# Designing a minibinder against a Chloroflexota protein

The target is a virulence factor domain-containing protein from Chloroflexota.

Target sequence: MTINIRIMYWKEIPLQVEGVEGSNRNSFTLDSRFQEAADAIAMFDGSYGSDAYLDGFQWKEHGTFEGDLDTVVNLKLKEINERMPENFVSILRDLIKKNKRNPSPGSIDYLWNENG

Starting binder: SKISGQARFLIIAGYQALAEGKEPGAAEEVFKEYAPTLERLPEEERELFERLMQMPEEELRKELIALLRQ

All structures here are computed rather than measured, as is every judgment that a substitution strengthens, weakens or preserves binding.

## 1. Binder positions 5 and 37

Grafting glycine 5 to leucine and threonine 37 to glutamine onto the starting design improves its predicted grip. Both original residues only graze the target. Leu5 now rests against the target's Thr29, Ser32 and Gln35, while Gln37 meets its Asn26 and hydrogen-bonds to Ser27. The longer side chains probably fill unused space, outweighing hydrogen bonds lost by the binder's Gln6. This mutant becomes the parent, the best design so far and the basis for further substitutions.

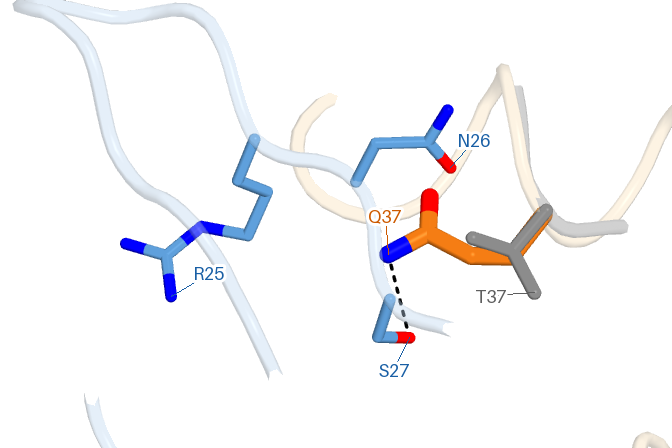
Threonine 37 to glutamine, with the old side chain gray, the new one orange and target Arg25, Asn26 and Ser27 blue. Each close-up shows one of several predicted models, with close polar atoms joined by dashes; some don't hold up in repeat predictions, and the text doesn't count them.

## 2. Binder positions 12 and 36

In the modelled complex, the mutant with isoleucine 12 to methionine and proline 36 to serine binds less favorably than the parent. Met12 keeps target Phe57 but trades Met8 for Leu54, and Ser36 stays peripheral. The binder's Leu5 and Phe9 also lose contacts, suggesting that the first helix sits less snugly. The parent stays.

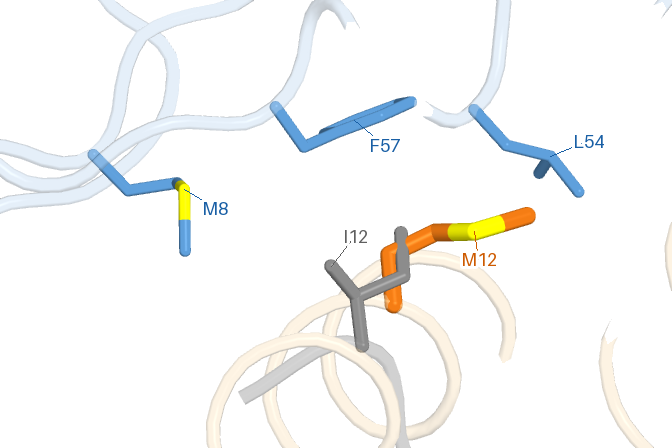
Isoleucine 12 to methionine, beside target Met8, Leu54 and Phe57.

## 3. Binder positions 40 and 65

Following arginine 40 to tyrosine and isoleucine 65 to asparagine, the complex is predicted to be less stable. Arg40 hydrogen-bonds to target Asn26 and the Ser27 backbone and lies against Phe28, whereas Tyr40 makes no lasting contact. Asn65 keeps target Leu54 and gains a hydrogen bond to Asp51. Losing the arginine is the likelier cost, and neither substitution is kept.

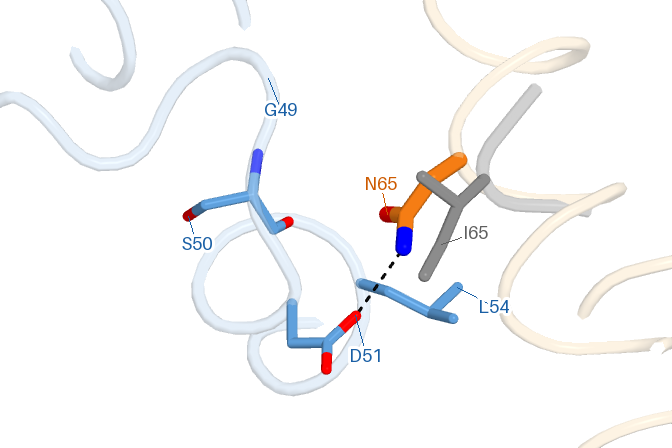
Isoleucine 65 to asparagine, beside target Gly49, Ser50, Asp51 and Leu54.

## 4. Binder positions 9, 68 and 69

For phenylalanine 9 to tyrosine, leucine 68 to lysine and arginine 69 to asparagine, the prediction is much worse binding. The mutant cannot be placed reliably on the target, so only the parent's contacts offer clues. There, Phe9 nestles among target Met8, Leu15, Gln16, Thr29 and Gln35, Leu68 covers Tyr53, and Arg69 holds Gly49. Any of these could be disrupted, and all three substitutions are dropped.

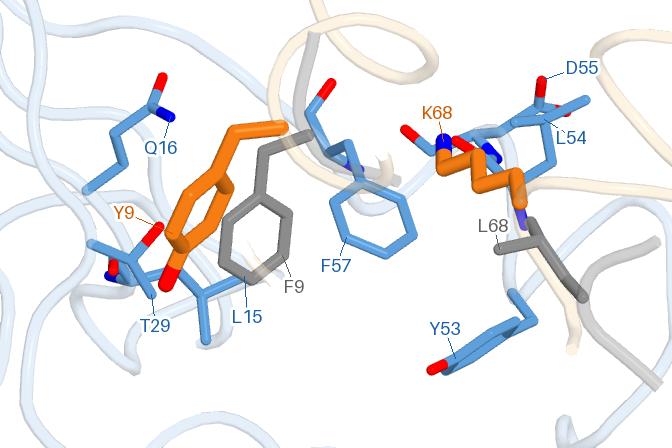
Phenylalanine 9 to tyrosine and leucine 68 to lysine, overlaid on the parent's pose near target Leu15, Gln16, Thr29, Tyr53 and Leu54.

## 5. Binder positions 6 and 13

Glutamine 6 to aspartate with alanine 13 to glutamate is roughly neutral for predicted binding. Asp6 preserves the hydrogen bond to target Thr29 but loses the one to the Ser27 backbone. Glu13 gains contact with target Trp59 while approaching the like-charged Glu18. Gains and losses may cancel, and the parent stays.

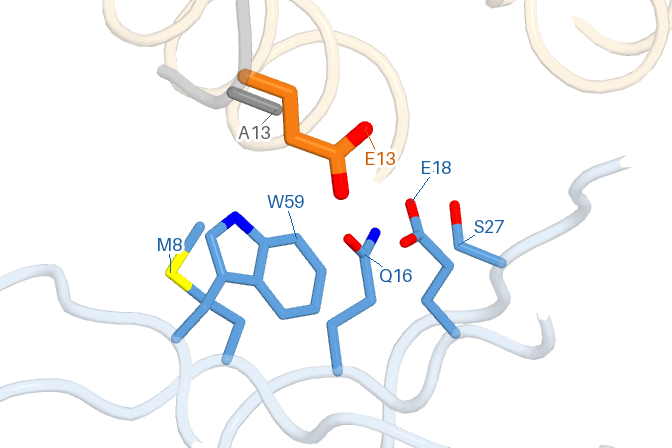
Alanine 13 to glutamate, beside target Met8, Glu18 and Trp59.

## 6. Binder positions 12 and 65

Introducing isoleucine 12 to tyrosine and isoleucine 65 to valine greatly loosens the predicted grip, leaving no dependable model of the complex. In the parent, Ile12 fits against target Met8 and Phe57, and Ile65 against Asp51 and Leu54. Valine removes only one carbon, whereas tyrosine adds a ring that may crowd the site. Both are discarded.

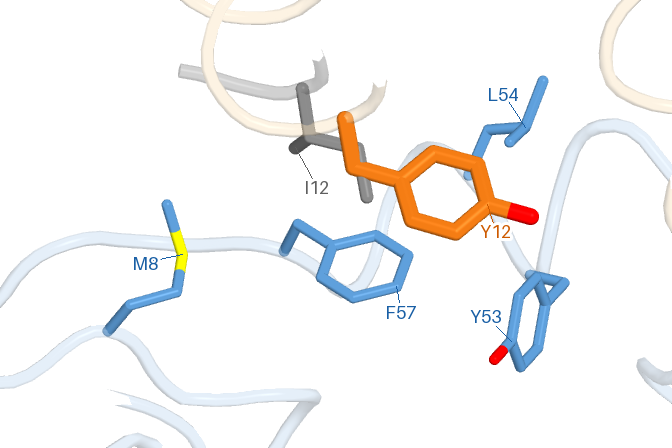
Isoleucine 12 to tyrosine, beside target Met8, Tyr53, Leu54 and Phe57.

## 7. Binder positions 5, 34 and 36

With leucine 5 to lysine, tyrosine 34 to phenylalanine and proline 36 to lysine, the mutant is computed to bind far less favorably. Its orientation is uncertain. Lys5 puts a charge where leucine fits against the target, and Phe34 removes the hydroxyl from a ring beside target Arg25, which might also repel Lys36. The parent stays.

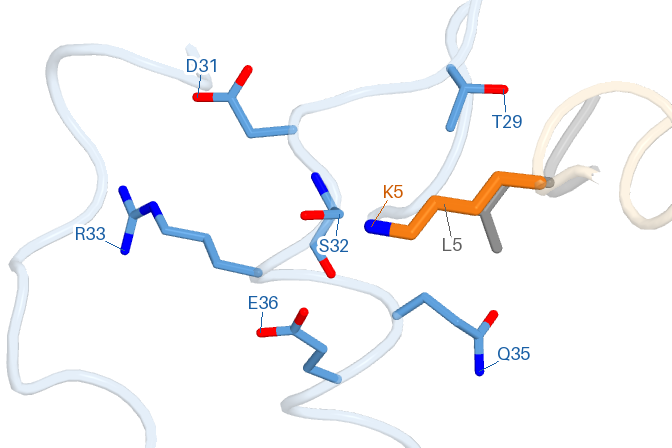
Leucine 5 to lysine, overlaid on the parent's pose near target Thr29, Ser32, Arg33 and Gln35.

## 8. Binder positions 6 and 36

After glutamine 6 to alanine and proline 36 to phenylalanine, the expected stability of the complex falls sharply, and no convincing arrangement emerges. Alanine cannot make glutamine's side-chain hydrogen bonds to target Ser27 and Thr29. That may matter, as may a bulky ring replacing the marginal Pro36. Neither is kept.

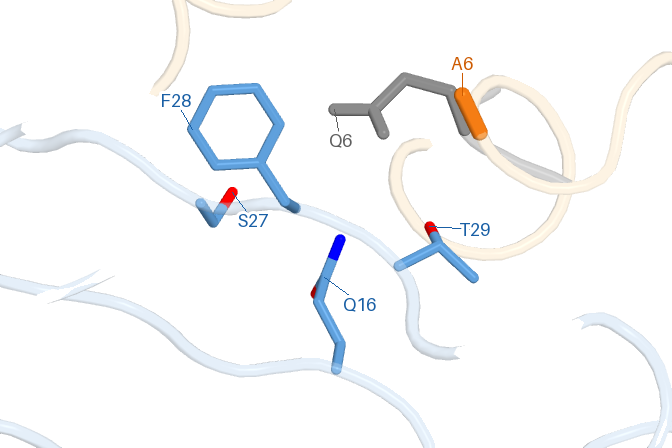
Glutamine 6 to alanine, beside target Gln16, Ser27, Phe28 and Thr29.

## 9. Binder positions 13 and 33

For alanine 13 to lysine and glutamate 33 to arginine, the forecast is much weaker binding, without a trustworthy structure. Glu33 forms a salt bridge with target Arg25, so reversing its charge plausibly creates repulsion. Lys13 also adds bulk where alanine just brushes target Met8 and Trp59. The parent stays.

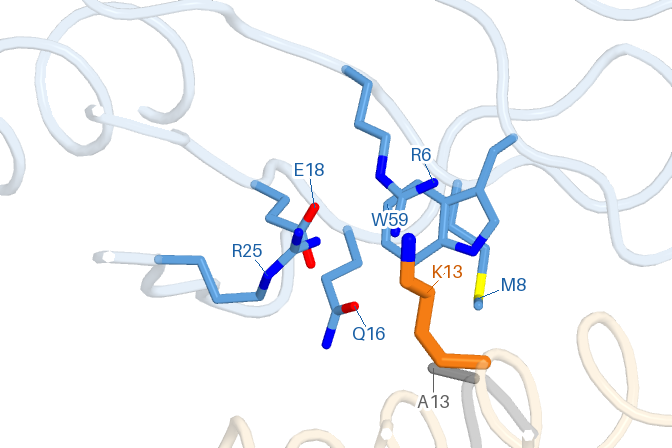
Alanine 13 to lysine, overlaid on the parent's pose near target Arg6, Met8, Glu18 and Trp59.

## 10. Binder positions 9 and 29

Phenylalanine 9 to leucine with glutamate 29 to lysine is a heavy loss for predicted binding, and the mutant's placement is unresolved. Glu29 has no persistent target contact, which points toward position 9. Leucine is hydrophobic but may be too small to replace the ring. Both are dropped.

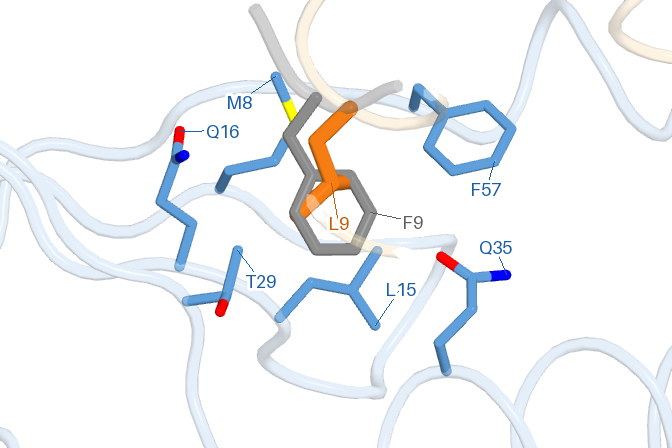
Phenylalanine 9 to leucine, among target Met8, Leu15, Gln16, Thr29, Gln35 and Phe57.

## 11. Binder positions 6 and 61

Adding glutamine 6 to tyrosine and arginine 61 to isoleucine severely weakens the modelled grip, with no clear binding mode. Isoleucine cannot reproduce Arg61's salt bridges to target Asp51 and Asp55, and tyrosine may be too large for Gln6's hydrogen-bonding site. Either could be responsible, and the parent stays.

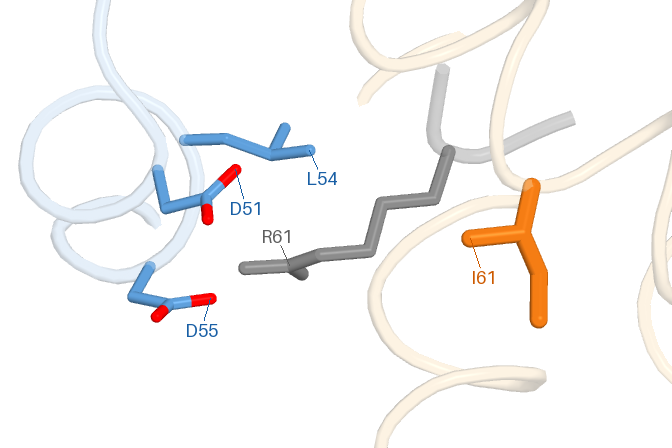
Arginine 61 to isoleucine, overlaid on the parent's pose near target Asp51, Leu54 and Asp55.

## 12. Binder positions 8 and 37

The mutant with arginine 8 to methionine and glutamine 37 to arginine is predicted to bind far less favorably, and its position is unreliable. Methionine forfeits Arg8's salt bridge to target Asp39 and hydrogen bond to Tyr53. Arg37 brings positive charge near target Arg25 and may disturb the bond to Ser27. Neither is kept.

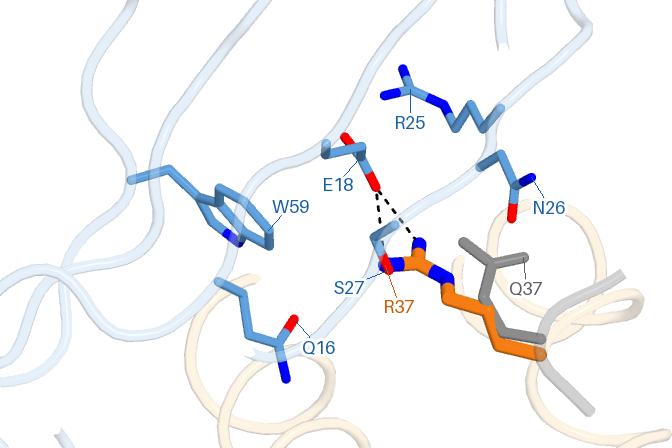
Glutamine 37 to arginine, beside target Glu18, Arg25, Asn26 and Ser27.

## 13. Binder positions 9 and 36

Following phenylalanine 9 to tyrosine and proline 36 to glutamine, the computed complex is much more stable. Tyr9 retains the ring's contacts and adds a hydrogen bond to target Gln35, so it seems suited to this partly polar site. Gln36 hardly reaches the target, though replacing proline may steady its helix. The gain comes despite Arg8 losing its bonds to target Asp39 and Tyr53.

Mutant 4 also carries Tyr9, so its decline probably stems from position 68 or 69. The present mutant becomes the parent.

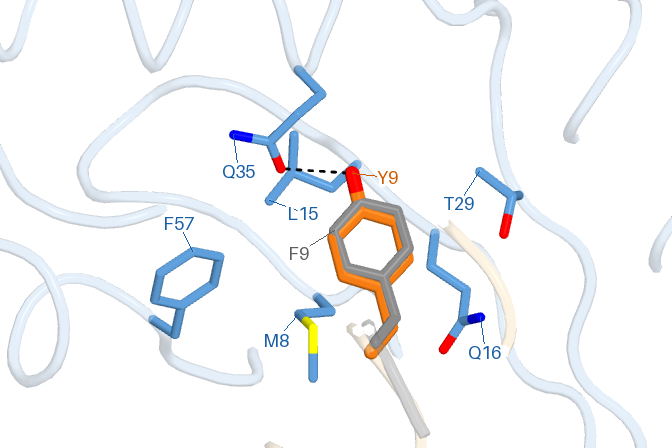
Phenylalanine 9 to tyrosine, among target Met8, Leu15, Gln16, Thr29, Gln35 and Phe57.

## 14. Binder positions 5 and 65

Leucine 5 to methionine with isoleucine 65 to aspartate gives much worse predicted binding. Met5 keeps leucine's partners, but Asp65 loses contact with target Asp51 and Leu54. A carboxylate is probably unwelcome beside an acidic and a hydrophobic residue, and new polar bonds elsewhere do not compensate. The parent stays.

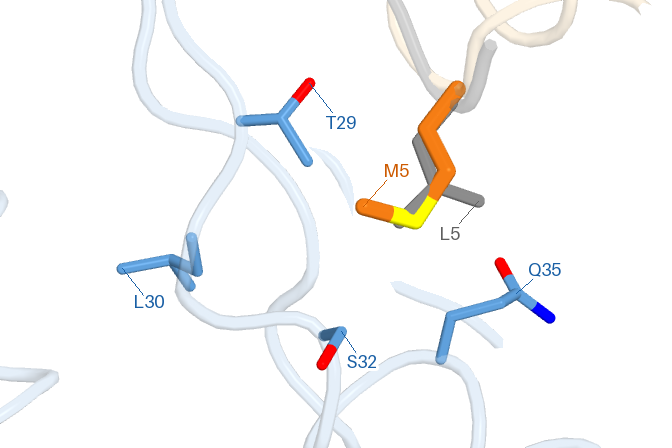
Leucine 5 to methionine, beside target Thr29, Leu30, Ser32 and Gln35.

## 15. Binder positions 9 and 37

Tyrosine 9 to serine with glutamine 37 to histidine is a major setback for predicted binding, yielding no credible complex. Serine keeps a hydroxyl but lacks the ring that spans the site from target Met8 to Gln35. His37, replacing a glutamine against target Arg25, may contribute too. Both are discarded.

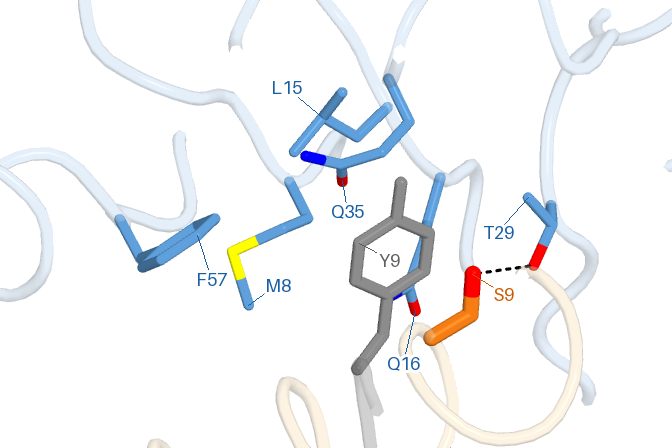
Tyrosine 9 to serine, among target Met8, Leu15, Gln16, Thr29, Gln35 and Phe57.

## 16. Binder positions 33, 57 and 65

Grafting glutamate 33 to aspartate, glutamate 57 to valine and isoleucine 65 to valine onto the parent improves its predicted grip. Val65 keeps target Asp51 and Leu54 and adds Ser50, which further implicates Tyr12 in mutant 6. Asp33 loses the salt bridge to target Arg25, which instead hydrogen-bonds to binder Tyr34. Position 57 makes no sustained contact before or after. These shifts do not clearly explain the gain. This mutant becomes the parent.

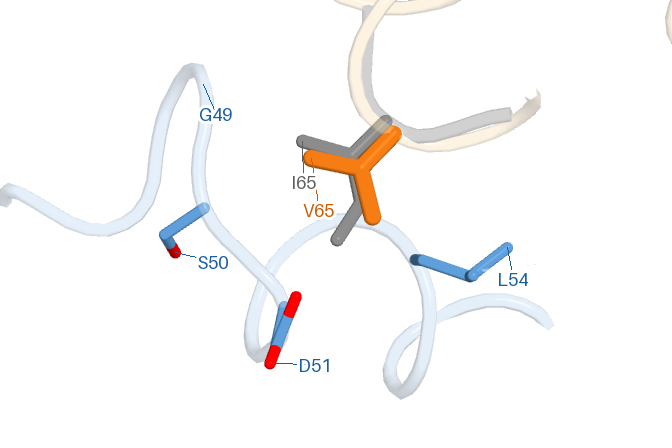
Isoleucine 65 to valine, beside target Gly49, Ser50, Asp51 and Leu54.

## 17. Binder positions 34, 37 and 64

With tyrosine 34 to asparagine, glutamine 37 to lysine and leucine 64 to isoleucine, the modelled mutant binds far less favorably. Asn34 lets go of target Arg25, while Ile64 keeps Leu54. Lys37 trades target Arg25 and Asn26 for a salt bridge to Glu18 and a hydrogen bond to Ser27. The binder's Gln6 loses its hydrogen bonds, and Arg8 regains its own. The losses at Tyr34 and Gln6 may outweigh the new bonds, and the parent stays.

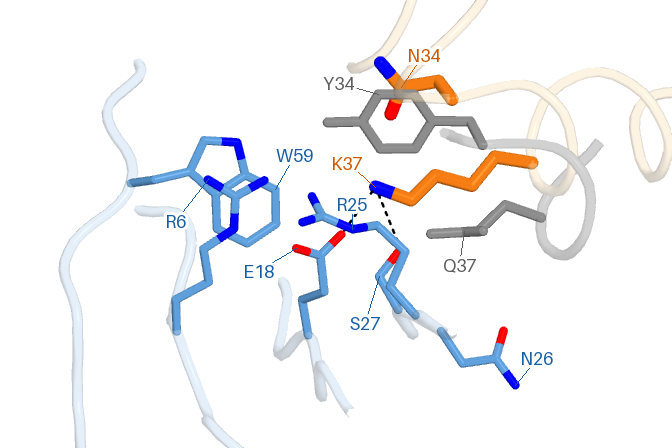
Glutamine 37 to lysine and tyrosine 34 to asparagine, beside target Arg6, Glu18, Arg25, Asn26 and Ser27.

## What the target wants from a binder

Mutant 16 is the best design overall, with a confidently modelled interface and far better predicted binding than the start. It carries Leu5, Tyr9, Asp33, Gln36, Gln37, Val57 and Val65.

Final binder: SKISLQARYLIIAGYQALAEGKEPGAAEEVFKDYAQQLERLPEEERELFERLMQMPVEELRKELVALLRQ

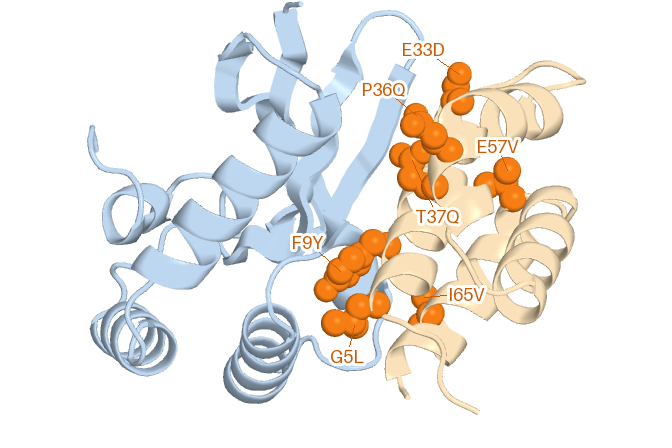
The final complex, with the target pale blue, the binder pale orange and side chains that differ from the start as orange spheres.

Because substitutions come in groups, preferences at single positions are inferences. On the binder's first helix, the predictions favor a broad aromatic ring at 9, ideally tyrosine reaching target Gln35, flanked by leucine at 5 and isoleucine at 12. Position 6 suits a modest polar side chain bonding to target Thr29, and Gln16 bonds to target Phe57 and Trp59.

On the second helix, they favor Tyr34, Gln37 and Arg40 along the target strand from Arg25 to Phe28. On the fourth, hydrophobic residues at 64, 65 and 68 cover target Leu54, Arg61 pairs with target Asp51 and Asp55, and Arg69 holds the target's Tyr48–Gly49 loop.

The predictions disfavor shrinking position 9, enlarging 12, placing charge at 5, 65 or 68, removing Arg40 or Arg61, and adding positive charge near target Arg25. Extra salt bridges alone do not ensure better predicted binding, and close shape fit appears to be the better guide.